# Fitting an antibody to an acidic, partly oily site on an HPt domain

How does an antibody grip a surface that is both charged and greasy? Our target, a bacterial HPt domain-containing protein, presents a mostly helical site where aspartates and glutamates lie beside hydrophobic side chains. A binder has to cover the nonpolar parts without leaving carboxylates cut off from water and short of partners.

Target sequence: MNALKWDREFAMEQAADDRELLQELLTIFKDSLQADVLLIEQGLEEESPSKVCSAAHSIKGASASLGIMGIKELALIIEEESRAGGLETARLKLPELQSLLHQVQNL

Starting antibody Fv: VH: QVQLVQSGAEVKKPGASVKVSCKAFGYTSTRYAIHWVRQAPGQGLEWVGWIIFNNGKTRYAQKFQGRVTMTRDTSISTAYMELSRLRSDDTAVYYCARAPLLMLGTMDSWGQGTMVTVSS VL: DIQMTQSPSSVSASVGDRVTIACQASQYIYYGVNWYQQRPGKAPQLLIYAADILQSGVPSRFSGSGSGTDFTLTINSLQPEDFATYYCQQGSGRSITFGGGTKLEIK

The two are predicted to dock like this:
Amino acid sequence: MNALKWDREFAMEQAADDRELLQELLTIFKDSLQADVLLIEQGLEEESPSKVCSAAHSIKGASASLGIMGIKELALIIEEESRAGGLETARLKLPELQSLLHQVQNL
Amino acid sequence: QVQLVQSGAEVKKPGASVKVSCKAFGYTSTRYAIHWVRQAPGQGLEWVGWIIFNNGKTRYAQKFQGRVTMTRDTSISTAYMELSRLRSDDTAVYYCARAPLLMLGTMDSWGQGTMVTVSS
Amino acid sequence: DIQMTQSPSSVSASVGDRVTIACQASQYIYYGVNWYQQRPGKAPQLLIYAADILQSGVPSRFSGSGSGTDFTLTINSLQPEDFATYYCQQGSGRSITFGGGTKLEIK
């Protein structure tokens, strides 16, 4: 299962063909993703579409910058609905996002 | 509020070197890159290279390989660009700009620019 | 390296007009372009990143769109402070390329 859909060639290009830099970017991404997923959980608990939208927006940008397209796509769907005031998609997709977060930790 | 403040204008003769500084204010992290971008009079923007502030790694545009050196001093939050063997067509305003590491190609804050004039 | 071609090189418009500026890449860009505004005598400022995401503090009259090789910046209801030069930019960590710029002048 290639749920992450990680474009490793693009990620290496973003890191200027420097493997050590790529590892540093992945570390920053893992920390950022963990924090933003917690913000989505909190936003859902608080019934706050704006908090969910902001966190999803951050996830989308970070995952796109490293070519982790599975997370980007999921974050986009959550961001779009929450921008319109809805939280149903975020609730349904949160387990999938948490699964992707776990997979990212193993990189 | 983040700010980048650059050193003052320089006038140089062909064959000389110039070193421009860029001091960062209001940042709480060193996880960013400083880009250098130049603009000749009446011309567009031209990328020179970047330096990763926390580890000192650099990348230079091919045009400048062998003539440019970028460094930084983390103790004073300052990045430097040195351009050697100057020519008249190196006359330009040299900007520094910050990019967050996760968006390394996105320059979200810019210095005021430093005019470097190369004339005989 | 990826070359970026902007058109038009200049445009004359009046306050209140809608203006569209085009940017074409020499190769397919999967992850979008950034847009910068440079007022006369000033440093550039980021307006839009990743093709269509507004930078914080940028007025909503600015918007970006496009994918692949064709990108646009649109300014709705032009204001006096919008008369400036606009640059598109693609950038991996490997290499950064700017378009040639589009000067927006008052009619």

Everything said here about structure and binding comes from computation, not measurement. Residues are numbered sequentially along each chain, and the antibody's are marked heavy or light. Each design makes one change to the template, the best design so far.

## 1. Heavy L101D

Checked in silico, heavy L101D looks like a major downgrade. In CDR-H3, the leucine rests against target E24, L25 and I28, while the aspartate variant cannot be placed reliably. A likely cause is the arrival of a negative charge beside a glutamate and two hydrophobic side chains. The leucine stays.

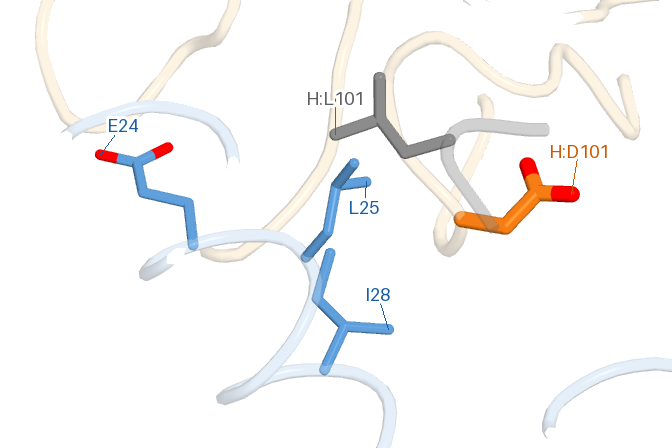
Heavy L101D, with the old side chain in gray, the new one in orange, and target E24, L25 and I28 in blue. Here and below, any dashes link polar atoms that lie close in one sampled model; some don't hold up in repeat predictions, and the text doesn't count them.

## 2. Light G91A

Relative to the template, light G91A is predicted to bind about the same. Either residue at this CDR-L3 position only grazes target Q14. Light Y31 gains packing on that glutamine, but light G93 loses its backbone hydrogen bond to it, and heavy R59 stops packing against target A16. These shifts may cancel, and the glycine remains.

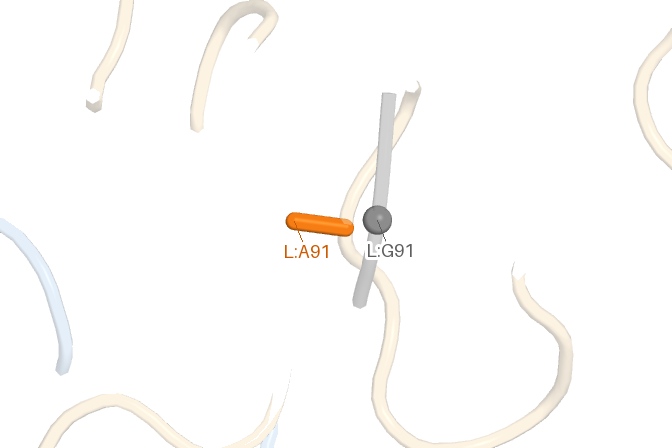
Light G91A, with no target residue near enough to draw.

## 3. Heavy K57Y

The heavy K57Y variant is set against the template, and its predicted binding is weaker. The CDR-H2 lysine forms salt bridges with target D18 and E20, whereas tyrosine merely brushes the aspartate. Light S92 also loses its packing on target E13. This acidic pair seems to favor a positive partner, so the lysine is kept.

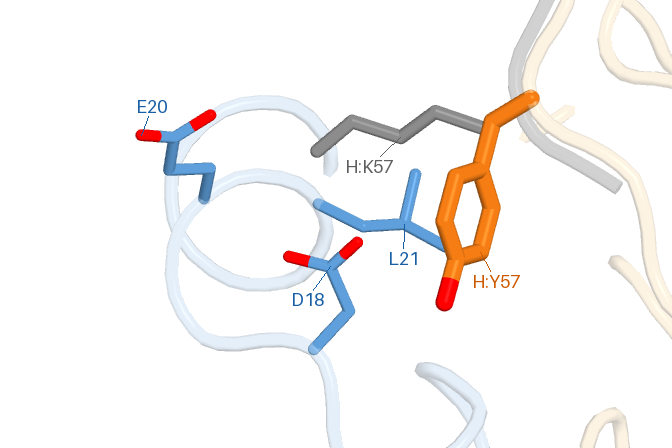
Heavy K57Y beside target D18, E20 and L21.

## 4. Heavy M103F

In silico, heavy M103F looks like an upgrade. The CDR-H3 methionine has no consistent target contact, but phenylalanine lies against target G61, A62 and S65. Such small residues plausibly leave a flat stretch of helix that a rigid ring can cover. Heavy L101 also reaches target L21, and light S92 hydrogen-bonds to the backbone of target E13. This design becomes the template.

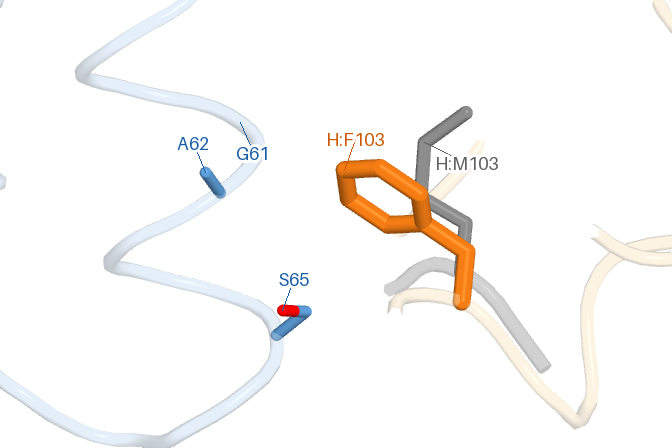
Heavy M103F with target G61, A62 and S65.

## 5. Heavy F103G

Compared with the new template, heavy F103G is expected to bind worse. The ring's packing on target G61, A62 and S65 gives way to glancing contact with target Q14 and S65. Heavy L101 loses target L25, and heavy L102 loses its backbone hydrogen bond to target S65, suggesting that glycine also loosens the loop. Phenylalanine stays.

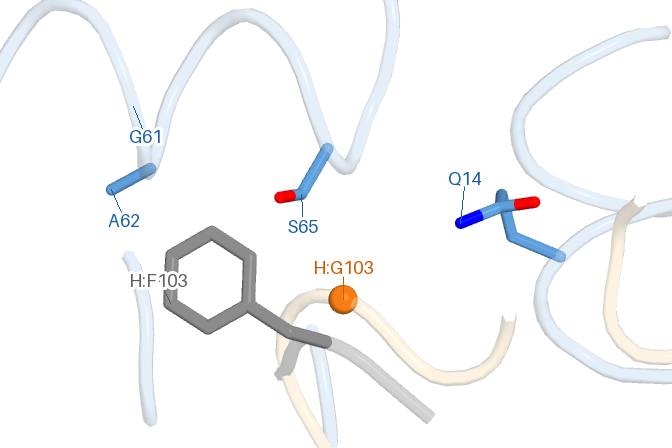
Heavy F103G with target Q14, G61, A62 and S65.

## 6. Light Y30R

Set against the template, light Y30R shows much the same computed binding. The CDR-L1 tyrosine leans on target D7 and F10. Arginine forms salt bridges with target D7 and E9 and packs against target E9 and F10, while the hydrogen bond from light S92 to target E13 disappears. The new charge pairs may only offset what is lost, and the template is unchanged.

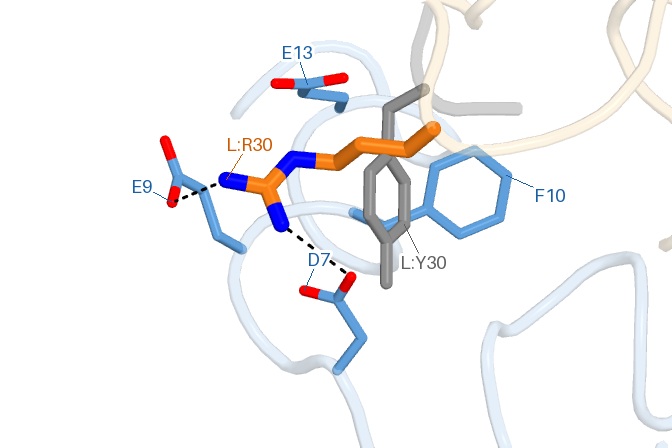
Light Y30R with target D7, E9, F10 and E13.

## 7. Heavy L102V

Modelled on the template, heavy L102V looks like a severe downgrade. This CDR-H3 leucine nestles among target I28, F29, A62 and L66. Valine keeps the backbone hydrogen bond to target S65 but no longer reaches target F29 or L66, and light S92 loses its bond to target E13. Shorter by one carbon, valine apparently underfills the hydrophobic pocket. Leucine is retained.

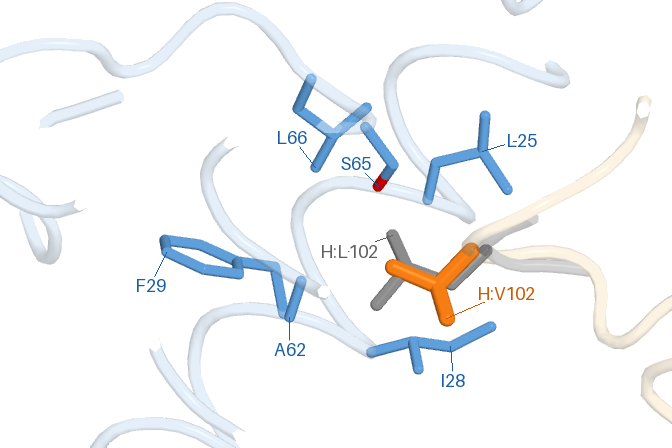
Heavy L102V among target L25, I28, F29, A62, S65 and L66.

## 8. Heavy F103Y

Relative to the template, heavy F103Y is predicted to bind similarly. Both rings cover target G61, A62 and S65. Tyrosine adds a hydrogen bond to the backbone of target A62, while light S92 loses its bond to target E13. The ring seems to be what counts, and phenylalanine carries on.

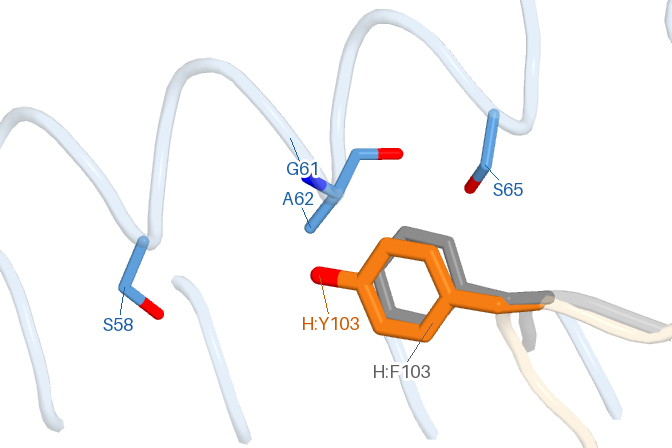
Heavy F103Y with target S58, G61, A62 and S65.

## 9. Light S92G

The light S92G variant is compared with the template, and their modelled binding is about level. The CDR-L3 serine touches target E13 and hydrogen-bonds to its backbone, while glycine only skims target Q14. Those serine contacts appear dispensable, perhaps because water can replace them. The change is not adopted.

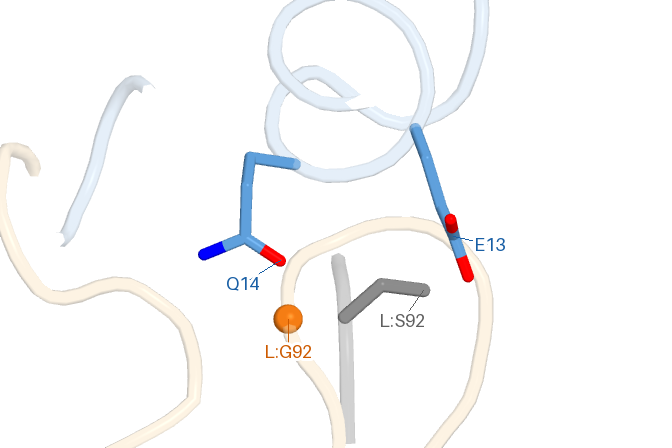
Light S92G near target E13 and Q14.

## 10. Light G32A

Checked computationally, light G32A looks like an improvement. The CDR-L1 glycine makes no lasting target contact, and alanine only just meets target F10 and Q14. Light Y31 gains a hydrogen bond to the backbone of target A64, while packing is lost between heavy W50 and target A16 and between light Y30 and target D7. These contacts do not clearly explain the gain, though alanine may steady the loop. This is the new template.

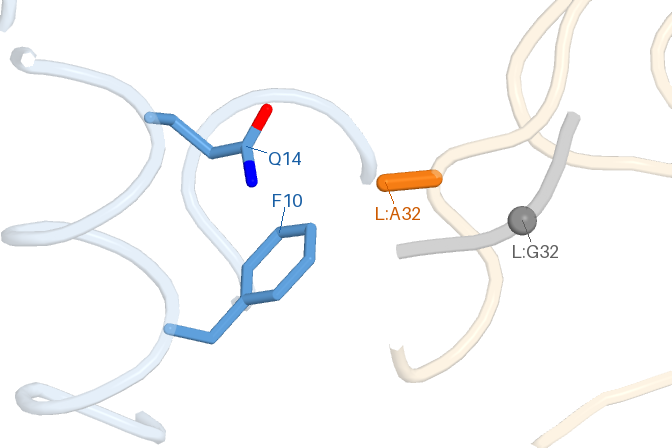
Light G32A with target F10 and Q14.

## 11. Light L54S

Next to the template, light L54S is expected to bind about equally well. This CDR-L2 residue hydrogen-bonds to target H57 through its backbone in both designs, which probably explains why the swap matters little. The template keeps leucine.

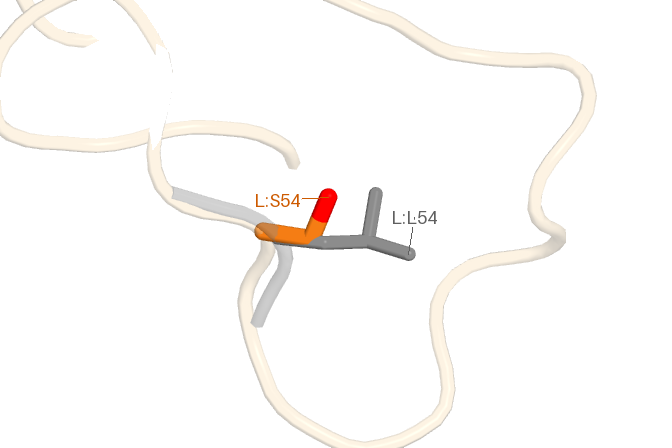
Light L54S, with no target residue close enough to show.

## 12. Light Y31V

When light Y31V is set against the template, predicted binding is hard to tell apart. The CDR-L1 tyrosine contacts target F10, A64 and M69 and bonds to the alanine's backbone. Valine only grazes target A64 and K72, and light Y49 loses target G61. New packing may compensate, with light Y30 on target G67 and M69 and heavy W50 on target A16. Tyrosine stays.

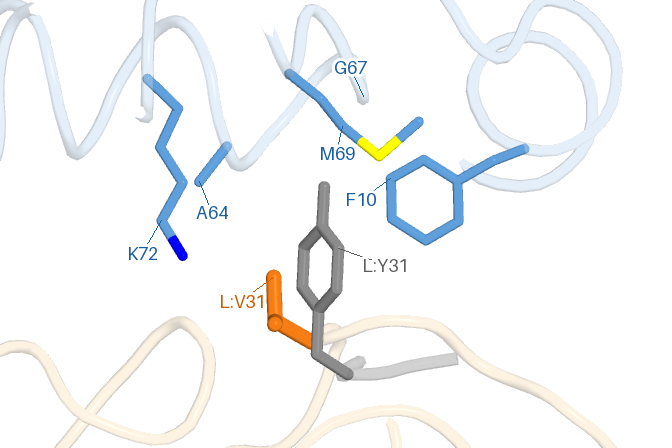
Light Y31V with target F10, A64, G67, M69 and K72.

## 13. Heavy N54P

In silico, heavy N54P looks like a downgrade. The CDR-H2 asparagine hydrogen-bonds to target E24, whereas proline finds no stable partner. Heavy W50 and R59 gain packing on target A16, evidently too little to compensate. Proline cannot donate a hydrogen bond and may also distort the loop. The asparagine remains.

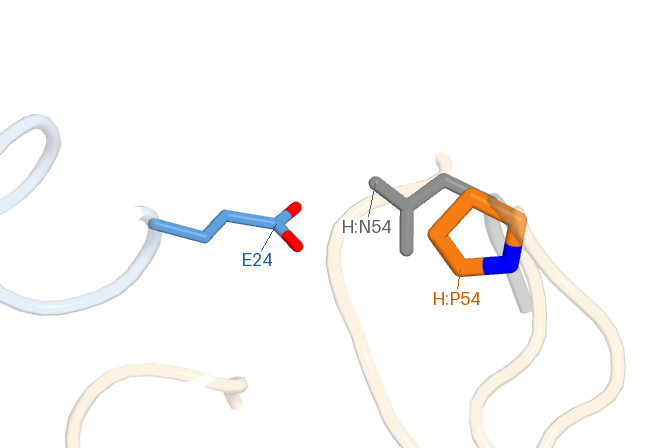
Heavy N54P beside target E24.

## 14. Light Y30R

Relative to the template, which now carries light A32, light Y30R is predicted to bind better. Here the tyrosine contacts only target F10. Arginine keeps that contact and adds salt bridges to target D7, E9 and E13. Light A32 settles against target F10, and heavy W50 regains target A16.

The same change is neutral in design 6, and the backgrounds differ only by light G32A. The alanine may position the loop so that arginine reaches all three acidic residues. This design becomes the template.

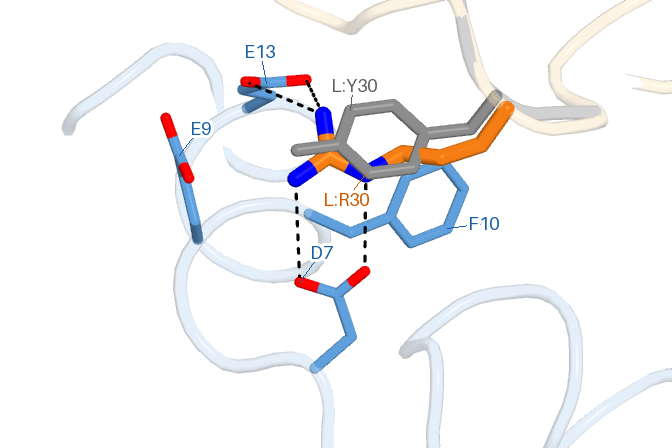
Light Y30R alongside target D7, E9, F10 and E13.

## 15. Light G93K

The light G93K variant is weighed against the template, and its computed binding is comparable. In CDR-L3, glycine's backbone-to-backbone hydrogen bond with target E13 is replaced by packing and a salt bridge to the same residue. Light R94 stops packing on that glutamate, so the lysine may simply trade one interaction for another. Glycine is kept.

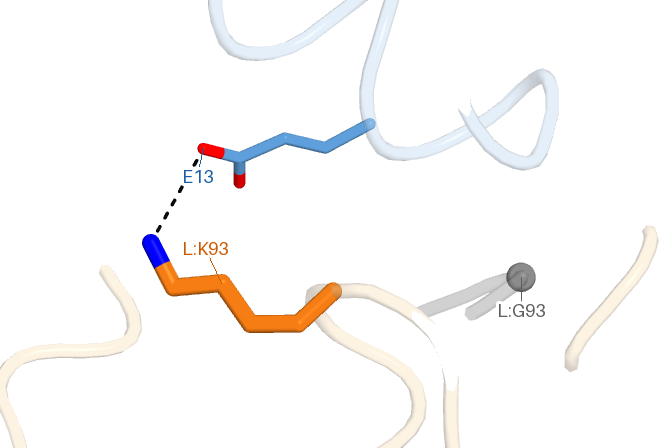
Light G93K with target E13, the old binder overlaid on the new pose.

## What this target wants

The best design overall is design 14, combining heavy M103F with light Y30R/G32A. Its predicted binding is far better than the start's, and its interface is modelled with confidence.

Final sequence: VH: QVQLVQSGAEVKKPGASVKVSCKAFGYTSTRYAIHWVRQAPGQGLEWVGWIIFNNGKTRYAQKFQGRVTMTRDTSISTAYMELSRLRSDDTAVYYCARAPLLFLGTMDSWGQGTMVTVSS VL: DIQMTQSPSSVSASVGDRVTIACQASQYIRYAVNWYQQRPGKAPQLLIYAADILQSGVPSRFSGSGSGTDFTLTINSLQPEDFATYYCQQGSGRSITFGGGTKLEIK

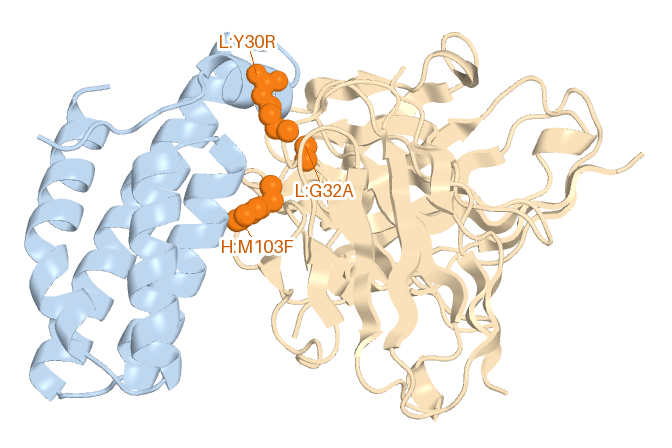
The final complex, with the target in pale blue, the binder in pale orange and side chains that differ from the start as orange spheres.

The predictions favor a hydrophobic CDR-H3 at the heart of the interface: leucine at heavy 101, a leucine at heavy 102 that reaches target F29 and L66, and phenylalanine or tyrosine at heavy 103 over target G61, A62 and S65.

Around that core, they favor partners for the acidic residues. Heavy K57 pairs with target D18 and E20, heavy N54 donates a hydrogen bond to target E24, and light R30, accompanied by light A32, engages target D7, E9 and E13. Light positions 31, 54, 91, 92 and 93 tolerate the changes tried, and a new salt bridge does not guarantee a predicted gain.

The models argue against an acid at heavy 101, shrinking heavy 102 or 103, removing the charge at heavy 57, and proline at heavy 54.